# Designing a Minibinder for a Streptomyces Activator Domain Protein

The target was a bacterial transcriptional activator domain-containing protein from Streptomyces.

Target sequence: MSRPAQVLALLGVLDEAVGAQRSTDAAVAACGDPGPLPASAAQDCGRVSSTVHRLRTRLRELPLTEGDLREIRTRAERLLAYDQWMVRQSLDLAFAVQRSSRIEAARLQLNGLGRPADELRRLRDALREGVLREYDEAASPSSS

Starting binder sequence: DYYDQVKTIVVEGRTIQYLLLHDEDNDEFFVRFSVNRKAYKHRLARDFTEADVEALIRSAIHA

Structure prediction before any mutation:
């Protein structure tokens, strides 16, 4: 696969991953709120778990040969692994009958995705910006 | 097979949500559900069926 094709494939997965962050964030945050869990919370967490898993699988399967693209994949994989871990913690809370002090302390740490979601978006934006910069330099290298 | 699936089943007139967990590191499957204010977690055989989950839930209802 050529470098341009690898960039487009990686960017496509990152775009979908960024697009999934809002619903994942909402599902995690719902489990972190005090009071009774919404009836849909477990269902929403199950749905976003499947989405994140599919995206992680697609990311791992990309035939990347470029070292910089592999590094971006590695960072994106770690961010999606964090998403999946947070969703799993949320599901543990959704299926608990009684909440121990340890479980309640864990719930208070669930603030949605926050910084990892922002970092994933920045990673996607940086990849896209790098492509645009290379194109601009090729079209007008002396005007930088 | 999907990770951390949430499914619904009707057992003896009760609508029960259950969680299917796949531990990929050990290639193990678990089910979690709550019945009669008790939480359950069971390991499933790799070739489990929905009937196996139903049987576990029915057993928990009558525990």
């Amino acid at each position: 696969m050529s470098r341009p094709a690898q960039v487009l494939a990686l960017l496509g997965v990152l775009d979908e991953a960024v697009g999934a962050q809002r619903s994942t964030d909402a599902a995690v945050a719902a489990c972190g709120d005090p009071g009774p869990l919404p009836a849909s919370a477990a269902q929403d967490c199950g749905r976003v778990s499947s989405t994140v898993h599919r995206l992680r699988t697609r990311l791992r399967e990309l035939p990347l040969t470029e070292g910089d693209l592999r590094e971006i994949r590695t960072r994106a994989e770690r961010l999606l692994a964090y998403d999946q871990w947070m969703v799993r913690q949320s599901l543990d809370l959704a299926f608990a009958v009684q909440r121990s002090s340890r479980i309640e302390a864990a719930r208070l740490q669930l603030n949605g995705l926050g910084r990892p979601a922002d970092e994933l978006r920045r990673l996607r934006d940086a990849l896209r910006e790098g492509v645009l910069r290379e194109y601009d330099e090729a079209a007008s290298p002396s005007s930088s | 097979d999907y990770y951390d699936q949430v499914k619904t089943i009707v057992v003896e007139g009760r609508t029960i949500q259950y969680l299917l967990l796949h531990d990929e590191d050990n290639d193990e499957f678990f089910v979690r559900f709550s019945v009669n204010r008790k939480a359950y977690k069971h390991r499933l055989a790799r070739d489990f069926t929905e009937a196996d989950v139903e049987a576990l839930i029915r057993s928990a209802i009558h525990a």

All structures and effects on binding described here were computational predictions, not measurements.

## The binder's sheet and target Phe95

In the first trial, Val6Ser on the binder sent predicted binding far below that of the starting baseline. Val6, in the first strand, had rested against target Ala42, Gly46 and Phe95, whereas the serine variant could not be placed reliably. A small polar side chain probably suited this nonpolar patch poorly.

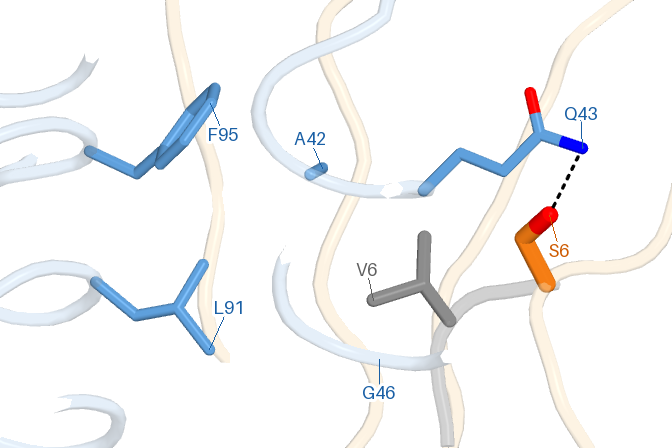
Val6Ser, with the old side chain in gray, the new in orange, and target residues including Ala42, Gly46 and Phe95 in blue. Dashes in these pictures mark polar contacts in a single prediction; a bond that most other predictions lack is treated as absent in the text.

The binder was next modified through Ser34Ile, and its predicted affinity rose. In the third strand, Ser34 had hydrogen-bonded to the backbone of target Phe95. Isoleucine instead packed against Phe95 and Val97, while binder Arg32 gained packing and a backbone hydrogen bond with Phe95. Better coverage of this hydrophobic surface likely explained the gain, and the swap entered the baseline.

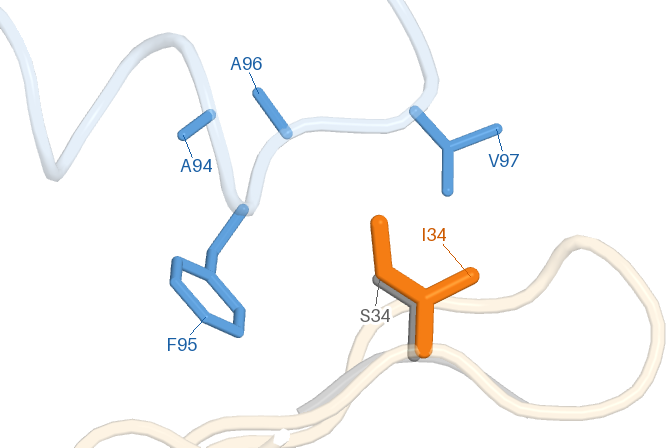
Ser34Ile beside target Ala94, Phe95, Ala96 and Val97.

Together, Asp4Phe, Leu19Glu, Ile34Arg and Val53Ile in the binder strongly disfavored modelled binding, and no credible complex emerged. The swaps removed the acid that paired with target Arg88 and put charges where Leu19 and Ile34 had covered target Leu91, Phe95 and Val97. Any of these could have hurt, although none was isolated; Val53, in the binder's helix, had made no consistent contact.

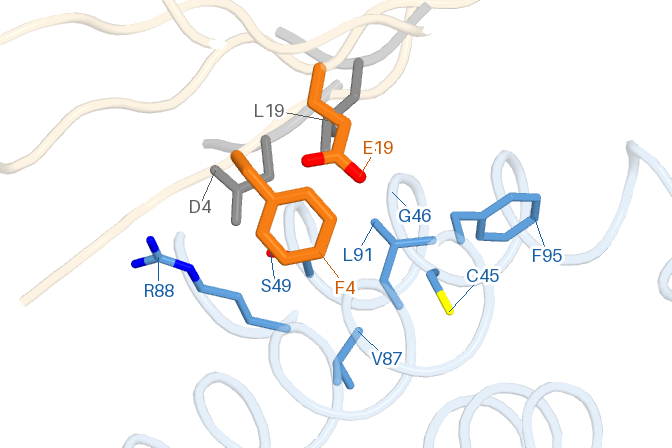
Asp4Phe and Leu19Glu near target Arg88, Leu91 and Phe95.

The computed effect of binder Gln5Pro was severely detrimental. Gln5 had no lasting contact with the target, yet the variant lacked a dependable pose. Proline cannot donate a backbone hydrogen bond and may have distorted the strand carrying Asp4 and Val6.

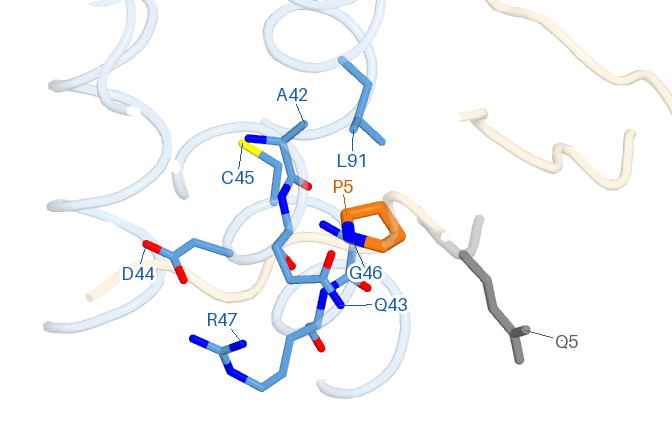
Gln5Pro overlaid on the earlier pose, near target Ala42, Gly46 and Arg47.

With Asp4Glu, Leu19Tyr, Arg32Glu and Phe33Tyr on the binder, predicted binding was sharply down and the pose uncertain. Reversing the charge of Arg32, the salt-bridge partner of target Asp92, could have caused repulsion, and larger residues at positions 4 and 19 could have crowded target Leu91. The trial did not distinguish these possibilities.

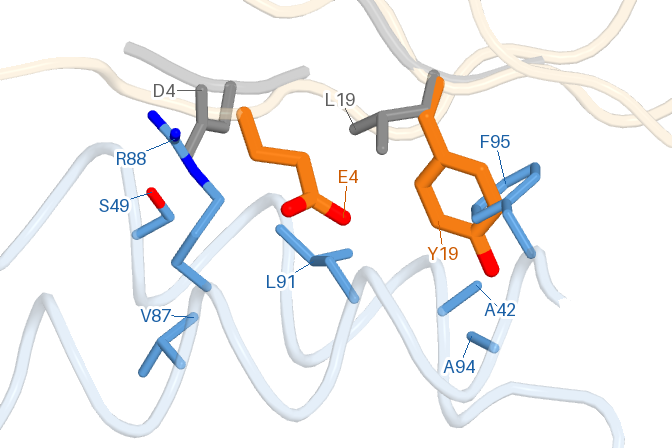
Asp4Glu and Leu19Tyr overlaid on the earlier pose, with target Arg88, Leu91 and Phe95.

## The binder's amino terminus and neighbouring strands

When the binder received Asp1Met, Tyr3His, Gln17Thr and Arg37Gly, its predicted affinity rose, and all four swaps were carried forward. Asp1 had only grazed target His53, whereas Met1 lay against His53 and Arg56. His3 preserved the packing on His53, Thr17 settled against target Phe95 as binder Val6 lost that contact, and position 37 stayed peripheral. The long, flexible methionine may have helped, but could not be credited alone.

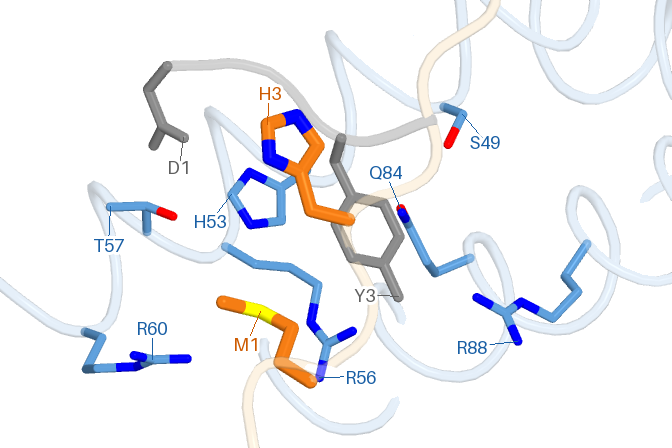
Tyr3His and Asp1Met near target His53, Arg56 and Arg60.

The binder swaps Thr17Ile and Arg32Met greatly disfavored computed binding, leaving no trustworthy pose. Both original residues had contacted target Phe95, and Arg32 had also paired with target Asp92. Methionine could not replace that salt bridge, a plausible cause, although the bulkier Ile17 may have contributed.

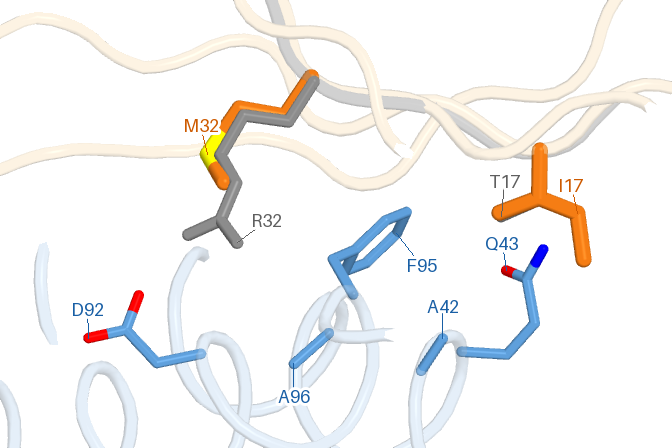
Arg32Met and Thr17Ile overlaid on the earlier pose, near target Gln43, Asp92 and Phe95.

The effect of binder Val6Asp on predicted binding was highly detrimental. Valine had fitted against target Ala42, Gln43 and Gly46, while the aspartate variant found no convincing placement. As with serine, burying a polar group against this helix was probably costly.

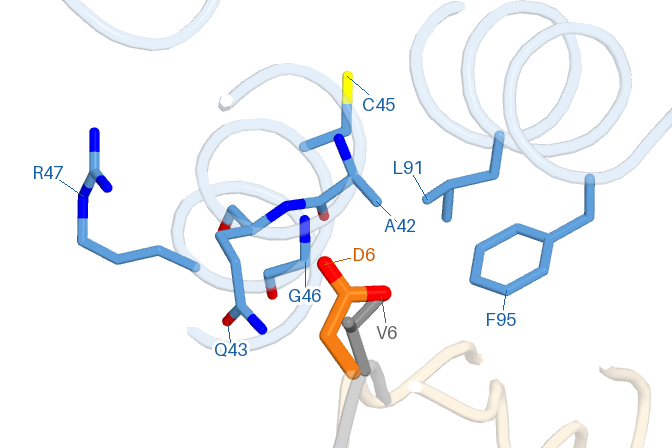
Val6Asp overlaid on the earlier pose, beside target Ala42, Gln43 and Gly46.

Thr17Gln and Leu21Thr on the binder raised predicted binding and formed the new baseline. The restored Gln17 touched target Phe95 more lightly than threonine had, and position 21 still only brushed target Arg88. Elsewhere, binder Asp4 gained packing against Arg88 and Leu91, Val6 traded target Gln43 for Phe95, and Arg32 lost its hydrogen bond to the Phe95 backbone. The benefit may therefore have been indirect, arising from a better seated first strand.

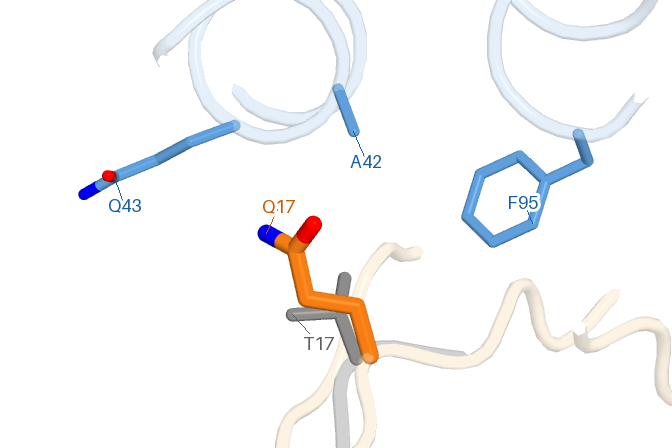
Thr17Gln near target Ala42, Gln43 and Phe95.

## Polar contacts along the target helices

After the binder was altered through Tyr2Gln and Glu24Pro, its expected affinity fell steeply. Tyr2 had packed against target Arg88 and made a backbone hydrogen bond with Gln84, while Glu24, in a loop, had packed against and hydrogen-bonded to target His53. Neither replacement held a stable contact, and new hydrogen bonds from binder Thr8 and Gln17 apparently did not compensate.

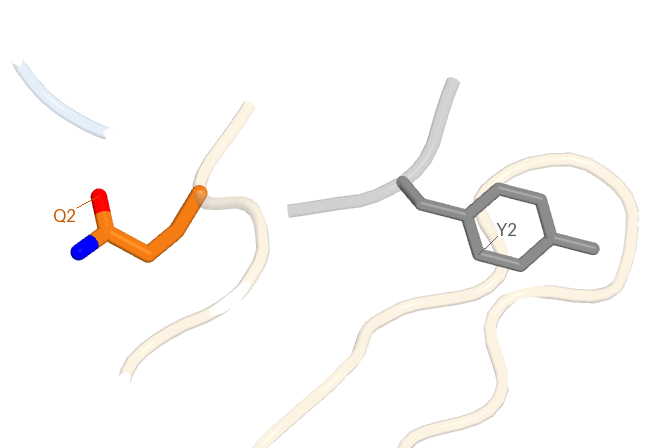
Tyr2Gln, with the old binder overlaid on the new pose and no target residue near enough to draw.

On its own, Arg32Tyr in the binder strongly disfavored modelled binding. Tyrosine packed against target Leu91 and Phe95 but offered Asp92 a hydrogen bond in place of the salt bridge. The binder shifted, losing backbone hydrogen bonds with target Gln84 and Ser49. Extra local packing thus seemed a poor exchange for the charge pair and the original alignment.

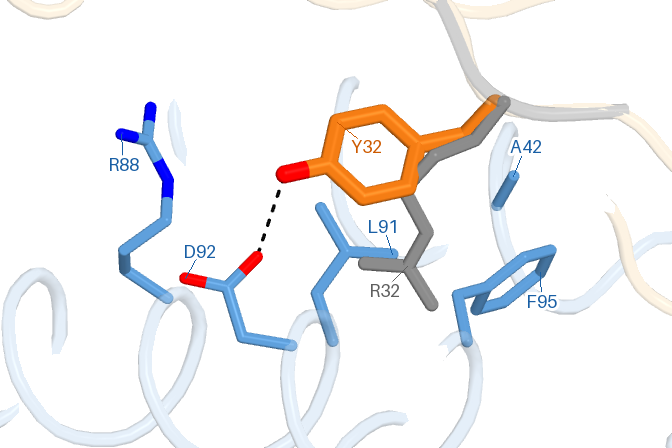
Arg32Tyr near target Leu91, Asp92 and Phe95, with the old binder overlaid on the new pose.

The predicted effect of binder Thr21Ile was essentially neutral, and the baseline kept threonine. Both side chains merely skimmed target Arg88, and the return of a hydrogen bond from binder Arg32 to the target Phe95 backbone brought no evident benefit.

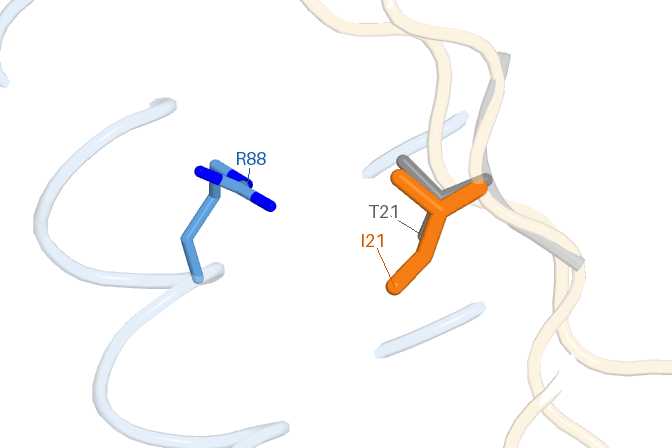
Thr21Ile beside target Arg88.

Glu24Trp and Phe33Tyr on the binder left computed binding far below the baseline. Trp24 still leaned on target His53 but lost glutamate's hydrogen bond, while position 33 remained at the margin of target Phe95. His53 may have needed its polar partner, although an effect of Tyr33 on the binder's fold could not be excluded.

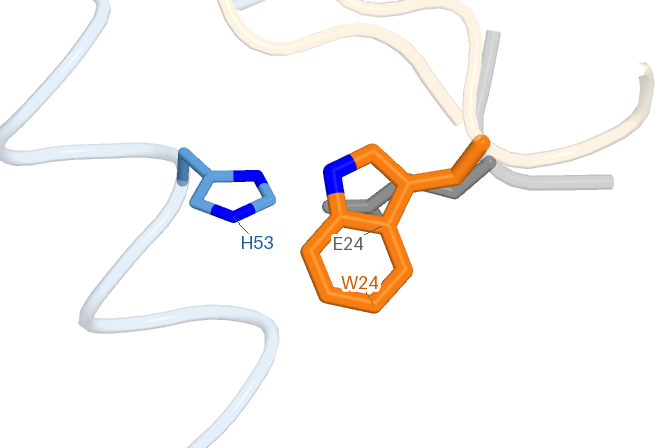
Glu24Trp beside target His53.

## The centre of the sheet and its rim

The binder was then modified through Val6Leu, and its predicted affinity dropped sharply. Valine's fit against target Ala42, Gly46 and Phe95 gave way to an unreliable pose. Because leucine is also hydrophobic, this trial and the polar swaps together suggested that the site required a compact shape as well as nonpolar character.

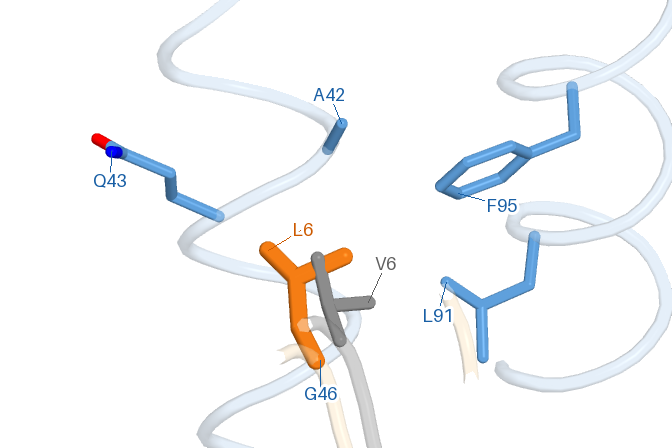
Val6Leu facing target Ala42, Gly46 and Phe95.

Combining Gln5Arg, Leu19Val, Arg32Met and Ala39Leu in the binder heavily disfavored predicted binding. Val19 still reached target Leu91 and Phe95, and positions 5 and 39 remained marginal. Met32 rested on Phe95 without the salt bridge to target Asp92, and binder Val6 lost its Phe95 contact. The missing charge pair was again a plausible, though not isolated, cause.

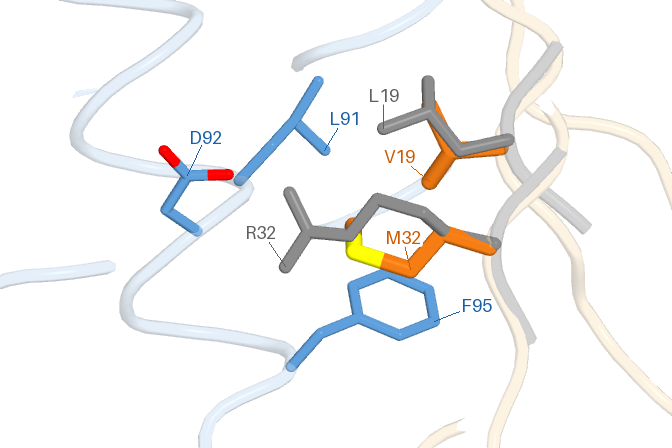
Leu19Val and Arg32Met near target Leu91, Asp92 and Phe95.

The modelled effect of binder Thr21Tyr with Lys38Val was very unfavorable. Tyr21 lost the faint contact with target Arg88, while Val38, like lysine, only grazed target Val97. Binder Met1 came away from target His53 and Arg56, and Tyr2 lost its hydrogen bond with Gln84. As position 21 had accommodated leucine, threonine and isoleucine, the larger ring may have displaced the amino terminus, though Val38 could also have played a part.

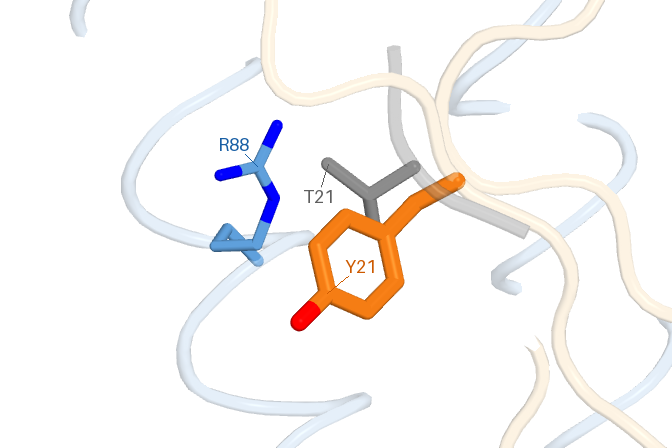
Thr21Tyr beside target Arg88.

With Arg32Tyr and Gly37Met on the binder, predicted binding was far below the baseline. Tyr32 replaced the salt bridge with hydrogen bonds to target Arg88 and Asp92 and packing against Leu91 and Phe95, while Met37 lost glycine's slight contact with target Val97. Binder Asp4 found new contacts, but the pose shifted and lost the same backbone hydrogen bonds as with Arg32Tyr alone, suggesting that tyrosine was sufficient to explain the decline.

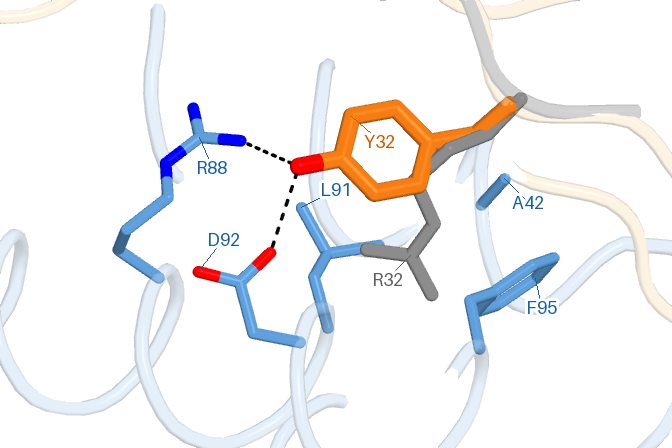
Arg32Tyr near target Arg88, Asp92 and Phe95, with the old binder overlaid on the new pose.

## The interface as a whole

The best design was the baseline established by Thr17Gln and Leu21Thr. It differed from the start by Asp1Met, Tyr3His, Leu21Thr, Ser34Ile and Arg37Gly, and was predicted to bind far better, with a confidently modelled interface.

Final binder sequence: MYHDQVKTIVVEGRTIQYLLTHDEDNDEFFVRFIVNGKAYKHRLARDFTEADVEALIRSAIHA

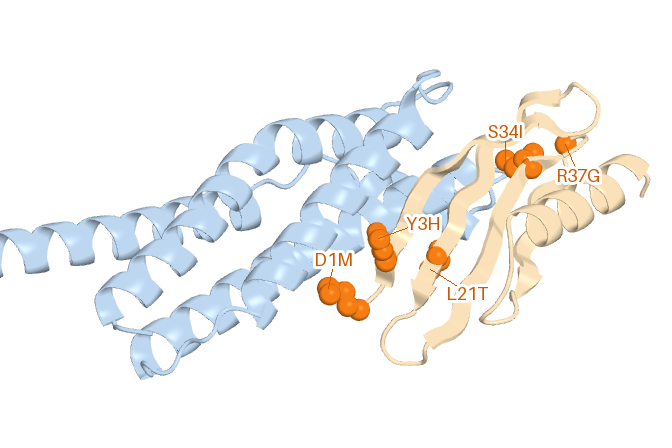
The final complex, with the target in pale blue, the binder in pale orange and side chains that differ from the start as orange spheres.

The predictions favored a closely fitted hydrophobic centre around target Phe95. On the binder, this meant a compact valine at position 6 against target Ala42 and Gly46, leucine at 19 against Leu91, and isoleucine at 34 reaching Val97. They also favored complementary charges alongside it, with binder Asp4 opposite target Arg88 and binder Arg32 opposite target Asp92.

At the edge, the preferred design placed binder Met1 along target His53, Arg56 and Arg60, His3 and a hydrogen-bonding Glu24 at His53, and Tyr2 at Gln84 and Arg88. Support for these choices, as for positions 4 and 19, came only from combined swaps.

The predictions argued against polar or larger residues at binder position 6, proline at 5 and replacement of Arg32. Less directly, they also disfavored charges at 19 and 34 and a bulky ring at 21.